# Supplementary Note: Sequential Mutation of a Minibinder Against Hydroxyacylglutathione Hydrolase

The target is hydroxyacylglutathione hydrolase from unclassified Gammaproteobacteria.

Target sequence: MESLHTKFKIFDIPGHTKGHIGYFSQNRLFCGDTLFAGGCGRLFEGTPQQMLQSLEKIAGLPLSTQIYCAHEYTLSNLRFALSVEPNNLTLQERFKQTEQLRMKGIATVPSTLTIELETNPFLRCGQKALIQTALAHSQQSELSKTEVFSIIRALKDKF

Starting binder sequence: QDEEVDVTVTLERSPDGDGYYNLTIRITNAGRRPSPDLAFAFAYFASREYGLDPDRIRLARLSLRRAPQ

This is the structural model for those sequences.
């Protein structure tokens, strides 16, 4: 029998659901369906603004934070990430490494906040590459960060 | 002022001999119910900490309890 007993801080991180919460302790975040490795959750009950705010709250944690998300969606998430940010070299390398892990049946969770910030498009909606991708799918000449997020999320929903 | 909760995660080999591990999660001092996805996140945590296949870990029990004051 193995056990863990510790205290967790509760984070409000709505977006996937209205009352979604995360648990943080000792450099580990358990974030459910808000943030995935290489992706984020669909907006079931929340708005783009709510999810973006939740993701930005997570992005403010220490860079070494281990992200324990709810599902092994990483490989498919990274395929989408490459479609919207194809020239990101760190992302290209992450995808290659993820392919190798998944061929061996090795889990890709946890990930680090560092690699998520460098490669996850839903944490990168302020980056020029993601803004340019979103502009190419919009009639507007400029977009807020929330509008970029909404467009990228909609692209993934159709991917 | 962040809300804090006490979490105990227990992992036991299934008594049925089916190759699974039973995950028990106990949360005390909870002000709100956990996400339905909490079990999956703790299964990934357990898989990394104990070198187990996360597909062989299942939620056997999730319980919430207020502190006795």
């Amino acid at each position: 029998m193995e056990s863990l007993h510790t205290k967790f801080k509760i984070f409000d991180i709505p977006g996937h659901t209205k009352g979604h919460i995360g648990y943080f302790s000792q450099n580990r975040l358990f974030c459910g369906d808000t943030l995935f490795a290489g992706g984020c959750g669909r907006l079931f009950e929340g708005t783009p603004q709510q999810m973006l705010q939740s993701l930005e709250k997570i992005a403010g944690l220490p860079l070494s934070t281990q992200i324990y998300c709810a599902h092994e969606y990483t490989l498919s998430n990274l395929r989408f990430a490459l479609s919207v940010e194809p020239n990101n070299l760190t992302l290209q390398e992450r995808f290659k490494q993820t392919e190798q892990l998944r061929m061996k049946g090795i889990a890709t969770v946890p990930s680090t906040l560092t690699i998520e910030l460098e490669t996850n498009p839903f944490l990168r909606c302020g980056q020029k590459a993601l803004i340019q991708t979103a502009l190419a799918h919009s009639q507007q000449s400029e977009l807020s960060k929330t509008e970029v997020f909404s467009i990228i999320r909609a692209l993934k929903d159709k991917f | 002022q962040d809300e804090e909760v006490d979490v105990t995660v227990t992992l036991e080999r299934s008594p049925d001999g089916d190759g699974y591990y039973n995950l028990t999660i106990r949360i005390t001092n909870a002000g709100r119910r956990p996400s339905p996805d909490l079990a999956f996140a703790f299964a990934y945590f357990a898989s990394r900490e104990y070198g187990l296949d996360p597909d062989r870990i299942r939620l056997a029990r999730l319980s919430l309890r207020r502190a006795p004051q």

Every structure and every effect on binding described here is computed, and none has been measured.

## 1. Mutant F40R

Following F40R, the target is predicted to be bound better than by the starting design. The mutation is carried forward. Position 40 lies on the binder's first helix, where Phe40 packs against the target's Ala70, and Arg40 keeps that one contact. Elsewhere, binder Tyr50 gains a hydrogen bond to the backbone of target Ser3, while binder Glu49 loses its salt bridge with target Arg28. These changes do not clearly account for the gain. One possibility is that a site with so little to pack against suits a charged, polar side chain better than a greasy ring.

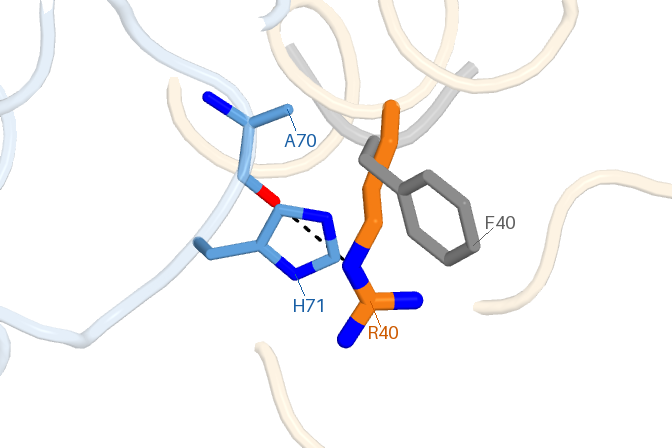
Close-up of F40R, with the old side chain in gray, the new one in orange and target residues Ala70 and His71 in blue. Throughout, dashed lines are the polar contacts of just the one model drawn; the text counts only contacts that most of the models share.

## 2. Mutant Y44F

Swap in Y44F and the binder is predicted to end up binding just like the best design so far, which stays as it is, with F40R. Tyr44, also on the first helix, lies against target residues Ala70, His71, Ala107 and Val109, and its side chain hydrogen-bonds to the backbone of target Glu72. Phe44 has no hydroxyl and so loses that bond, but its ring still packs on His71, Glu72, Ala107 and Val109. The likely reading is that the aromatic surface matters more here than the hydroxyl.

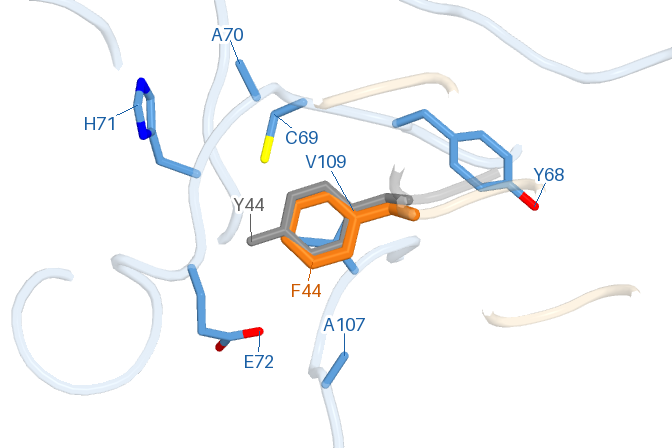
Close-up of Y44F, with target residues Tyr68, Cys69, Ala70, His71, Glu72, Ala107 and Val109.

## 3. Mutant F45R

Affinity after F45R is predicted to stand below that of the best design so far, so Phe45 is kept. On the first helix, Phe45 packs against the target's Leu4, Arg28, Phe30 and Tyr68, a largely hydrophobic and aromatic patch. Arg45 still touches Phe30 and Tyr68 but no longer reaches Leu4, and it brings a positive charge close to target Arg28. Some neighboring contacts go too, among them the hydrogen bond from binder Tyr50 to the Ser3 backbone. Repulsion between like charges, with less hydrophobic packing, probably contributes in this background.

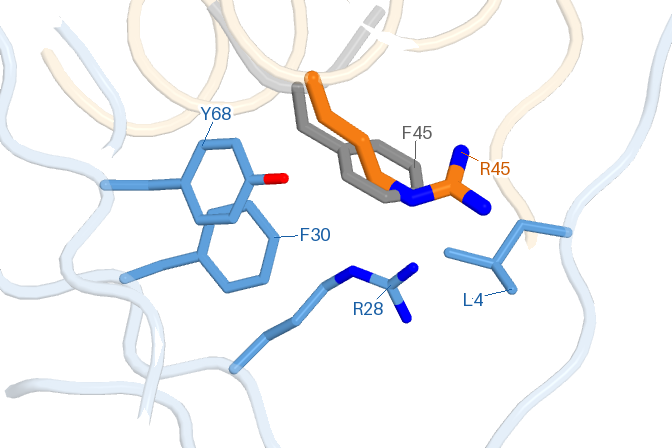
Close-up of F45R, with target residues Leu4, Arg28, Phe30 and Tyr68.

## 4. Mutant L38I

After L38I, the predicted affinity for the target is higher, and the mutation joins F40R in the best design so far. Position 38 is near the start of the first helix. Leu38 packs against the target's Tyr23, Phe30 and Cys31, whereas Ile38 is left with Tyr23 alone. Nearby, binder Ser35 gains a hydrogen bond to target His20, while binder Tyr50 loses its bond to the Ser3 backbone. The side chain's own contacts shrink, so they do not explain the improvement. The two residues are equally greasy and differ only in where they branch, which leaves a subtle matter of fit as a guess.

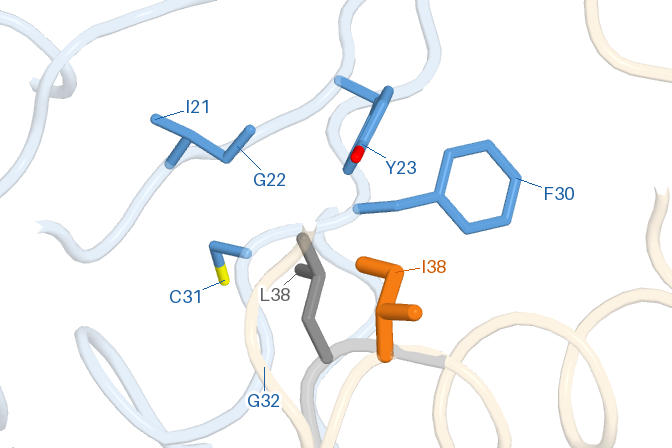
Close-up of L38I, with target residues Ile21, Gly22, Tyr23, Phe30, Cys31 and Gly32.

## 5. Mutant F42A

With F42A, the modelled binder is likely much looser than the best design so far, and Phe42 is retained. Phe42 sits on the face of the first helix that meets the target's Phe8 and Phe30. Ala42 makes only slight contact with Phe8 and none with Phe30, and the whole binder settles into a shifted pose. Binder residues Val5, Ile27 and Pro34 all lose their packing on target Tyr23, though binder Asp37 now reaches it. The simplest inference is one of size: a methyl group cannot fill the space that the ring occupies between two target aromatics.

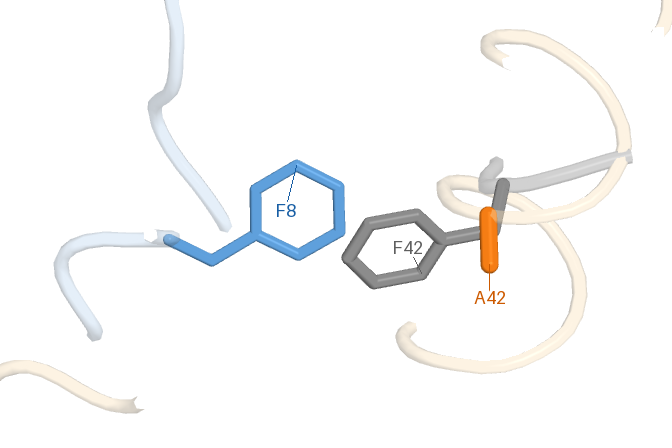
Close-up of F42A, with the old binder laid onto the new pose, and target residue Phe8.

## 6. Mutant F42L

Following F42L, the target is predicted to be bound far worse than by the best design so far, which again keeps Phe42. This time the side chain is sizeable and hydrophobic, and Leu42 still packs on both target Phe8 and target Phe30. Binder Thr10 even picks up a contact with target Met1, although the hydrogen bond between binder Ser35 and target His20 disappears. The list of contacts therefore understates the predicted loss. Leucine lacks an aromatic ring, and a flat ring probably suits these two phenylalanines better than a branched chain.

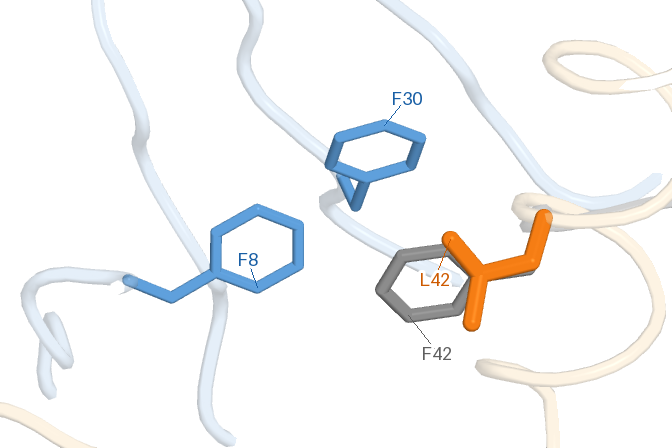
Close-up of F42L, with target residues Phe8 and Phe30.

## 7. Mutant D37S

Swap in D37S and the binder is predicted to end up stronger, so the best design so far now carries F40R, L38I and D37S. Position 37 opens the first helix beside the target's loop at Gly32 and Asp33. Asp37 packs on both residues and hydrogen-bonds to the backbone of Asp33, yet its negative charge lies close to that of the Asp33 side chain. Ser37 keeps the packing and the hydrogen bond but has no charge. Relief from that repulsion is a reasonable explanation. Binder Ile38 also gains a contact with target His20.

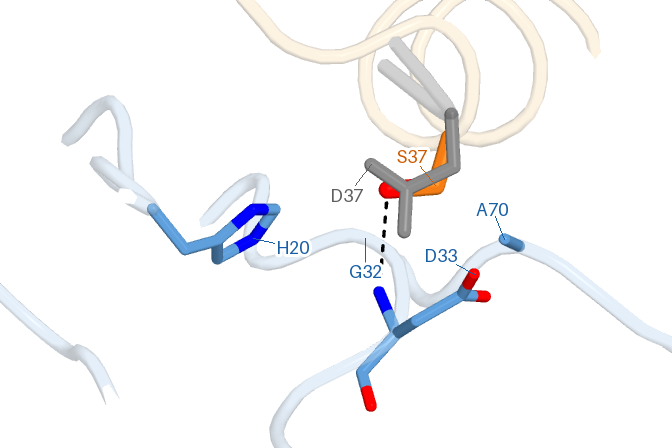
Close-up of D37S, with target residues His20, Gly32, Asp33 and Ala70.

## 8. Mutant V9L

Affinity after V9L is predicted to stand level with that of the best design so far, and Val9 remains. This residue is in the binder's first strand, which pairs backbone to backbone with a strand of the target. Val9 bonds in this way with target Ser3 and Leu4 and packs on Leu4; Leu9 keeps the bond and the packing with Leu4. The neighboring pairing shifts a little, with binder Leu11 now bonding to target Glu2 rather than Met1. One hydrophobic side chain replaces another, and most of the pairing here does not depend on which it is.

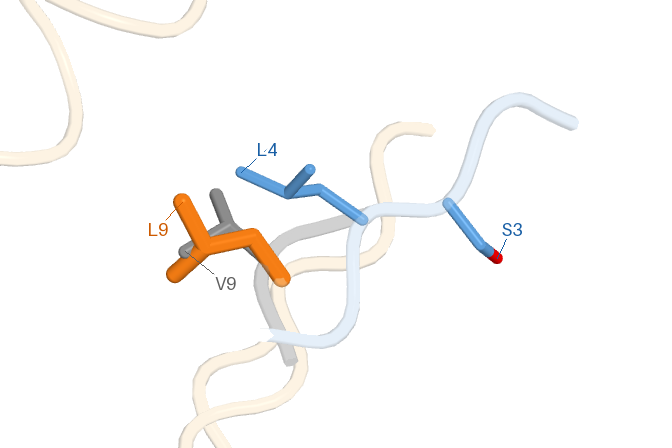
Close-up of V9L, with target residues Ser3 and Leu4.

## 9. Mutant L11V

After L11V, the predicted affinity for the target is the same, and Leu11 stays in the best design so far. Position 11 is farther along the same binder strand, near the target's first residues. Leu11 makes a backbone hydrogen bond with target Met1 and packs on it. Val11 bonds instead with the backbone of target Glu2 and loses the packing on Met1. Binder Glu12 and Tyr50 gain contacts with Met1 and Glu2, while binder Val9 gives up its packing on target Leu4. These gains and losses plausibly cancel out.

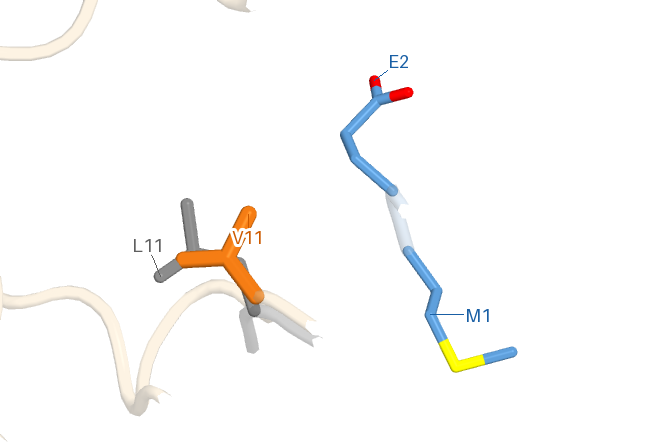
Close-up of L11V, with target residues Met1 and Glu2.

## 10. Mutant Y44F

With Y44F, now tried alongside L38I and D37S, the modelled binder is likely on par with the best design so far, and Tyr44 is kept. The side-chain hydrogen bond to the backbone of target Glu72 is lost again. Phe44 holds on to every packing contact that Tyr44 makes, with Ala70, His71, Ala107 and Val109, and adds one with Glu72. As before, the inference is that the ring does most of the work at this position and the hydroxyl adds little.

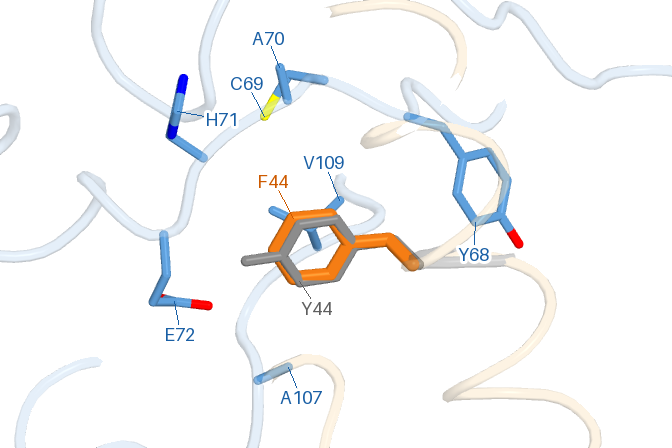
Close-up of Y44F in the later background, with target residues Tyr68, Cys69, Ala70, His71, Glu72, Ala107 and Val109.

## 11. Mutant Y44W

Following Y44W, the target is predicted to be bound as well as by the best design so far, which still keeps Tyr44. Trp44 packs on the target's Ala70, Glu72, Ala107 and Val109, giving up His71. Its side chain hydrogen-bonds to the backbone of Ala70, where tyrosine's bonds to that of Glu72. Binder Arg48 also gains a hydrogen bond to the Val109 backbone, while binder Ala41 loses its contact with target Cys69. The larger ring system appears to be accommodated without any net benefit.

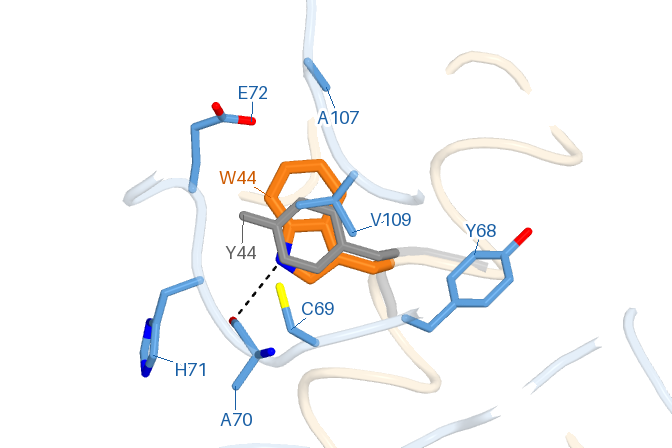
Close-up of Y44W, with target residues Tyr68, Cys69, Ala70, His71, Glu72, Ala107 and Val109.

## 12. Mutant F42M

Swap in F42M and the binder is predicted to end up much weaker, so Phe42 stays. In the current background, Phe42 packs against the target's Leu4, Phe8 and Phe30. Met42 keeps Phe30 and adds Tyr23, but loses Leu4 and Phe8. Binder Ala41 also lets go of Phe30. Ser37 gains a hydrogen bond to target Asp33, which does not make up for the rest. Methionine is long and hydrophobic, but it is flexible and has no ring, so it is probably a poor stand-in among these aromatic neighbors.

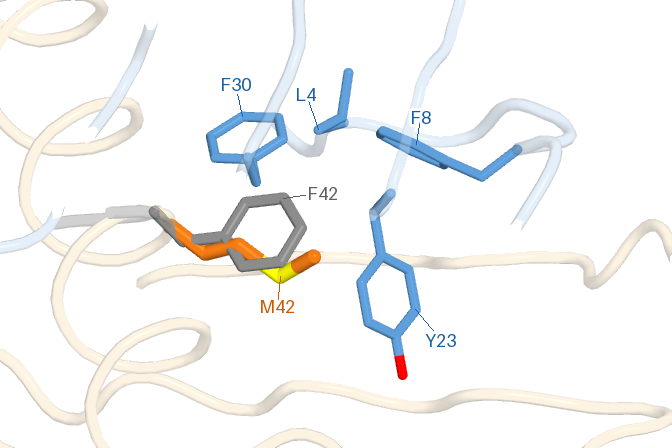
Close-up of F42M, with target residues Leu4, Phe8, Tyr23 and Phe30.

## 13. Mutant E4W

Affinity after E4W is predicted to stand level with that of the best design so far, and Glu4 remains. Position 4 begins the binder's first strand. Glu4 packs on target Phe8, while the much larger Trp4 spreads over Lys7, Phe8 and Lys9. In exchange, binder Leu11 and Tyr21 lose their contacts with target Met1, and glutamate's negative charge, favorable in general near lysines, is gone. More surface contact at this site does not by itself bring a predicted gain.

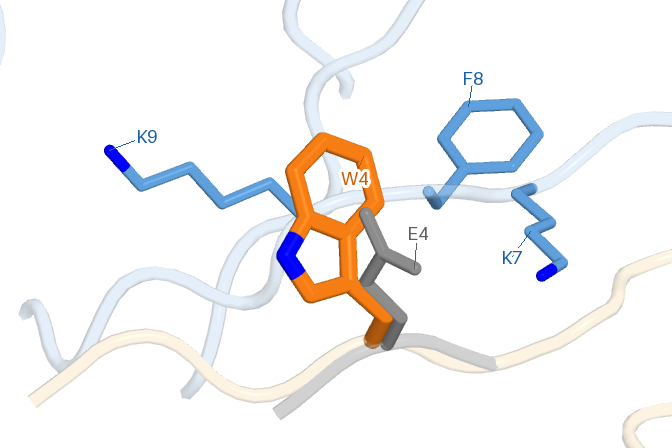
Close-up of E4W, with target residues Lys7, Phe8 and Lys9.

## 14. Mutant V5A, A41S, F45R, Y50F

After V5A, A41S, F45R and Y50F together, the predicted affinity for the target is higher, and all four mutations are carried forward. Ala5, in the first strand, keeps Val5's backbone pairing with target Phe8 and its packing on Ile10 and Tyr23. On the first helix, Ser41 still packs on target Phe30 and Tyr68, and its side chain adds hydrogen bonding to the backbone of Gly32, Tyr68 and Cys69. Arg45 keeps Leu4, Arg28, Phe30 and Tyr68 but loses Ser3, and again puts like charge near Arg28. Phe50 gives up Tyr50's hydrogen bond to the Glu2 backbone and packs on Glu2 and Leu4. The new polar contacts of Ser41 may help, but the four changes arrive together and the gain cannot be assigned to any one. F45R alone is predicted to weaken an earlier design.

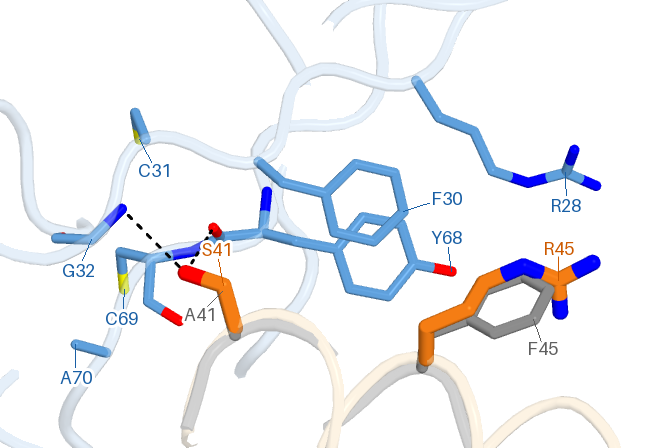
Close-up of A41S and F45R, with target residues Arg28, Phe30, Cys31, Gly32, Tyr68, Cys69 and Ala70.

## 15. Mutant R26V

With R26V, the modelled binder is likely on par with the best design so far, which keeps Arg26. Position 26 is in the binder's second strand, and neither arginine nor valine makes a steady contact with the target. A residue that stays clear of the interface has little direct means of changing it, even when a charged side chain gives way to a hydrophobic one.

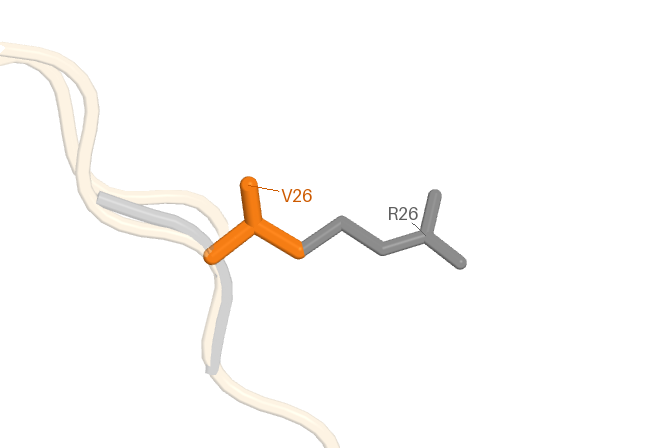
Close-up of R26V, with no target residue close enough to be drawn.

## 16. Mutant V9L

Following V9L, tried this time in the background that includes Ala5 and Arg45, the target is predicted to be bound as well as by the best design so far. Val9 is kept. Both residues make the backbone hydrogen bond with target Leu4, and Leu9 also packs on that residue. Around it, binder Val7 and Pro34 gain contacts with target Tyr23, while Ala5 and Ile27 lose theirs. The strand pairing survives, and the extra bulk seems to bring no net advantage.

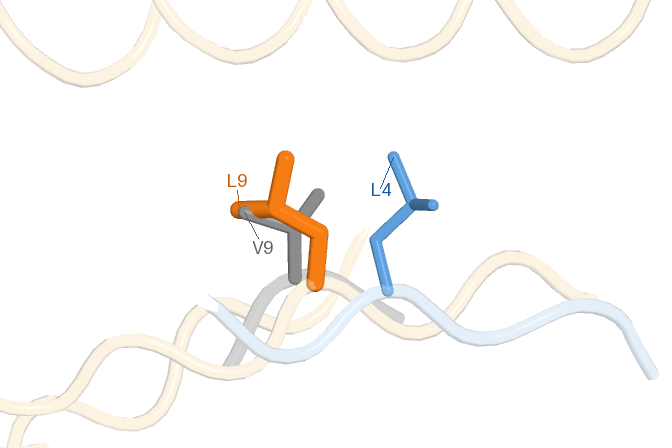
Close-up of V9L in the later background, with target residue Leu4.

## 17. Mutant D2T, R32L, I38L, Y44F

Swap in D2T, R32L, I38L and Y44F together and the binder is predicted to end up much weaker, so none of the four is kept. In the loop before the first strand, Asp2 forms a salt bridge with target Lys9, which Thr2 can only pack against. In another loop, Arg32 forms a salt bridge with target Asp12, and Leu32 cannot. I38L restores the original leucine, and Y44F again removes the hydrogen bond to the Glu72 backbone. The loss of two opposite-charge pairs is a plausible cause, but the mutations are not separated here. Y44F alone is predicted to be neutral in earlier backgrounds.

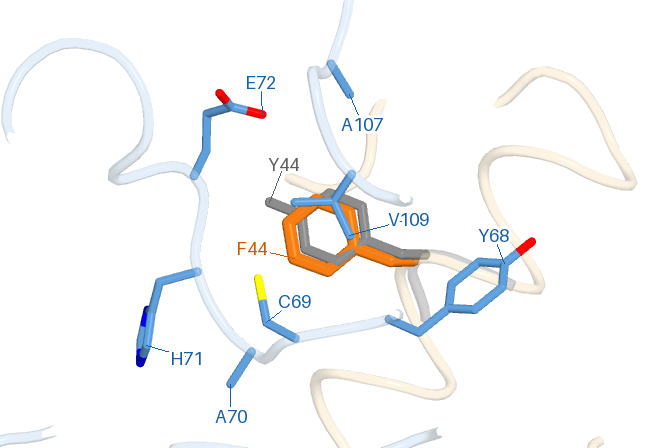
Close-up of Y44F from this four-mutation mutant, with target residues Tyr68, Cys69, Ala70, His71, Glu72, Ala107 and Val109.

## 18. Mutant A5R

Affinity after A5R is predicted to stand far below that of the best design so far, and Ala5 stays. The residue's own contacts look unchanged: Arg5 keeps the backbone pairing with target Phe8 and packs on Ile10 and Tyr23. Around it, binder Glu3 and Asn29 lose their packing on Ile10, and Glu4 loses Lys7. A long, positively charged side chain probably fits poorly beside a hydrophobic isoleucine, in a spot where the small alanine is accepted.

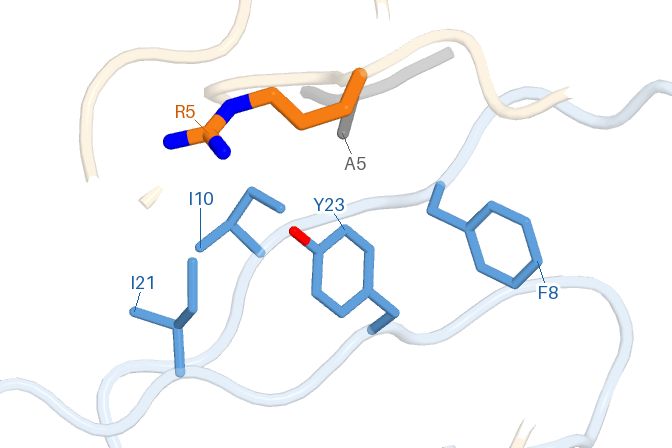
Close-up of A5R, with target residues Phe8, Ile10, Ile21 and Tyr23.

## 19. Mutant R45D

After R45D, the predicted affinity for the target is lower, and Arg45 remains. On charge alone this is surprising, because Asp45 forms a salt bridge with target Arg28, where Arg45 sets like charge beside it. Asp45 still packs on Phe30 and Tyr68, but the shorter side chain loses Leu4, and binder Ser35 loses its hydrogen bond to target His20. Lost reach may outweigh the better charge match, though the contacts do not settle the question.

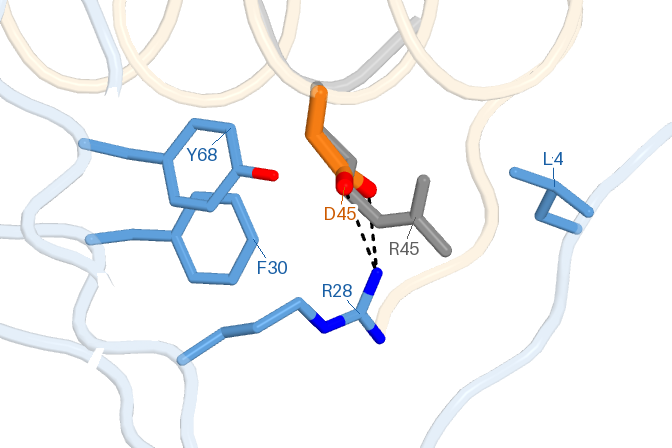
Close-up of R45D, with target residues Leu4, Arg28, Phe30 and Tyr68.

## The final design

The best design overall carries V5A, D37S, L38I, F40R, A41S, F45R and Y50F, and is predicted to bind far better than the starting design.

Final binder sequence: QDEEADVTVTLERSPDGDGYYNLTIRITNAGRRPSPSIARSFAYRASREFGLDPDRIRLARLSLRRAPQ

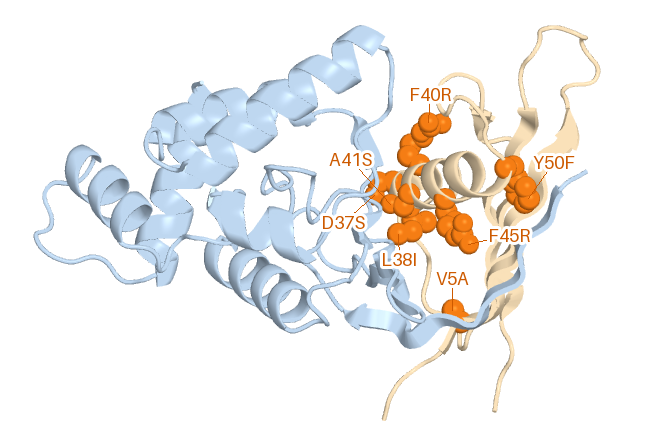
The whole final complex, with the target in pale blue, the binder in pale orange and the side chains that differ from the start shown as orange spheres.

## What this target wants from a binder

The predictions favor a binder that meets this target with a strand and a helix. The first strand pairs along target residues Glu2 to Ile10 through its backbone, so its side chains have some freedom: valine or leucine serves at positions 9 and 11, and glutamate or tryptophan at 4. Position 5 is stricter. Alanine is accepted there as part of a favorable combination, but arginine is strongly disfavored.

On the first helix, position 42 calls for phenylalanine against target Phe8 and Phe30; alanine, leucine and methionine all bring large predicted losses. Position 44 wants an aromatic ring, with tyrosine, phenylalanine and tryptophan equivalent when tested alone. Position 37 favors a small, uncharged polar residue such as serine, and a negative charge near target Asp33 is best avoided. Isoleucine is preferred at 38 and arginine at 40, although the contacts explain neither choice well.

Other lessons are less certain. Serine at 41 and phenylalanine at 50 are supported only as part of a combination. At 45, arginine is unfavorable alone in one background, yet present in the favorable combination and preferred there to aspartate. Keeping Asp2 opposite target Lys9 and Arg32 opposite target Asp12 looks prudent, since the one mutant that loses both salt bridges is predicted to be far weaker, but it also carries other changes. Position 26, away from the target, appears free to vary between arginine and valine.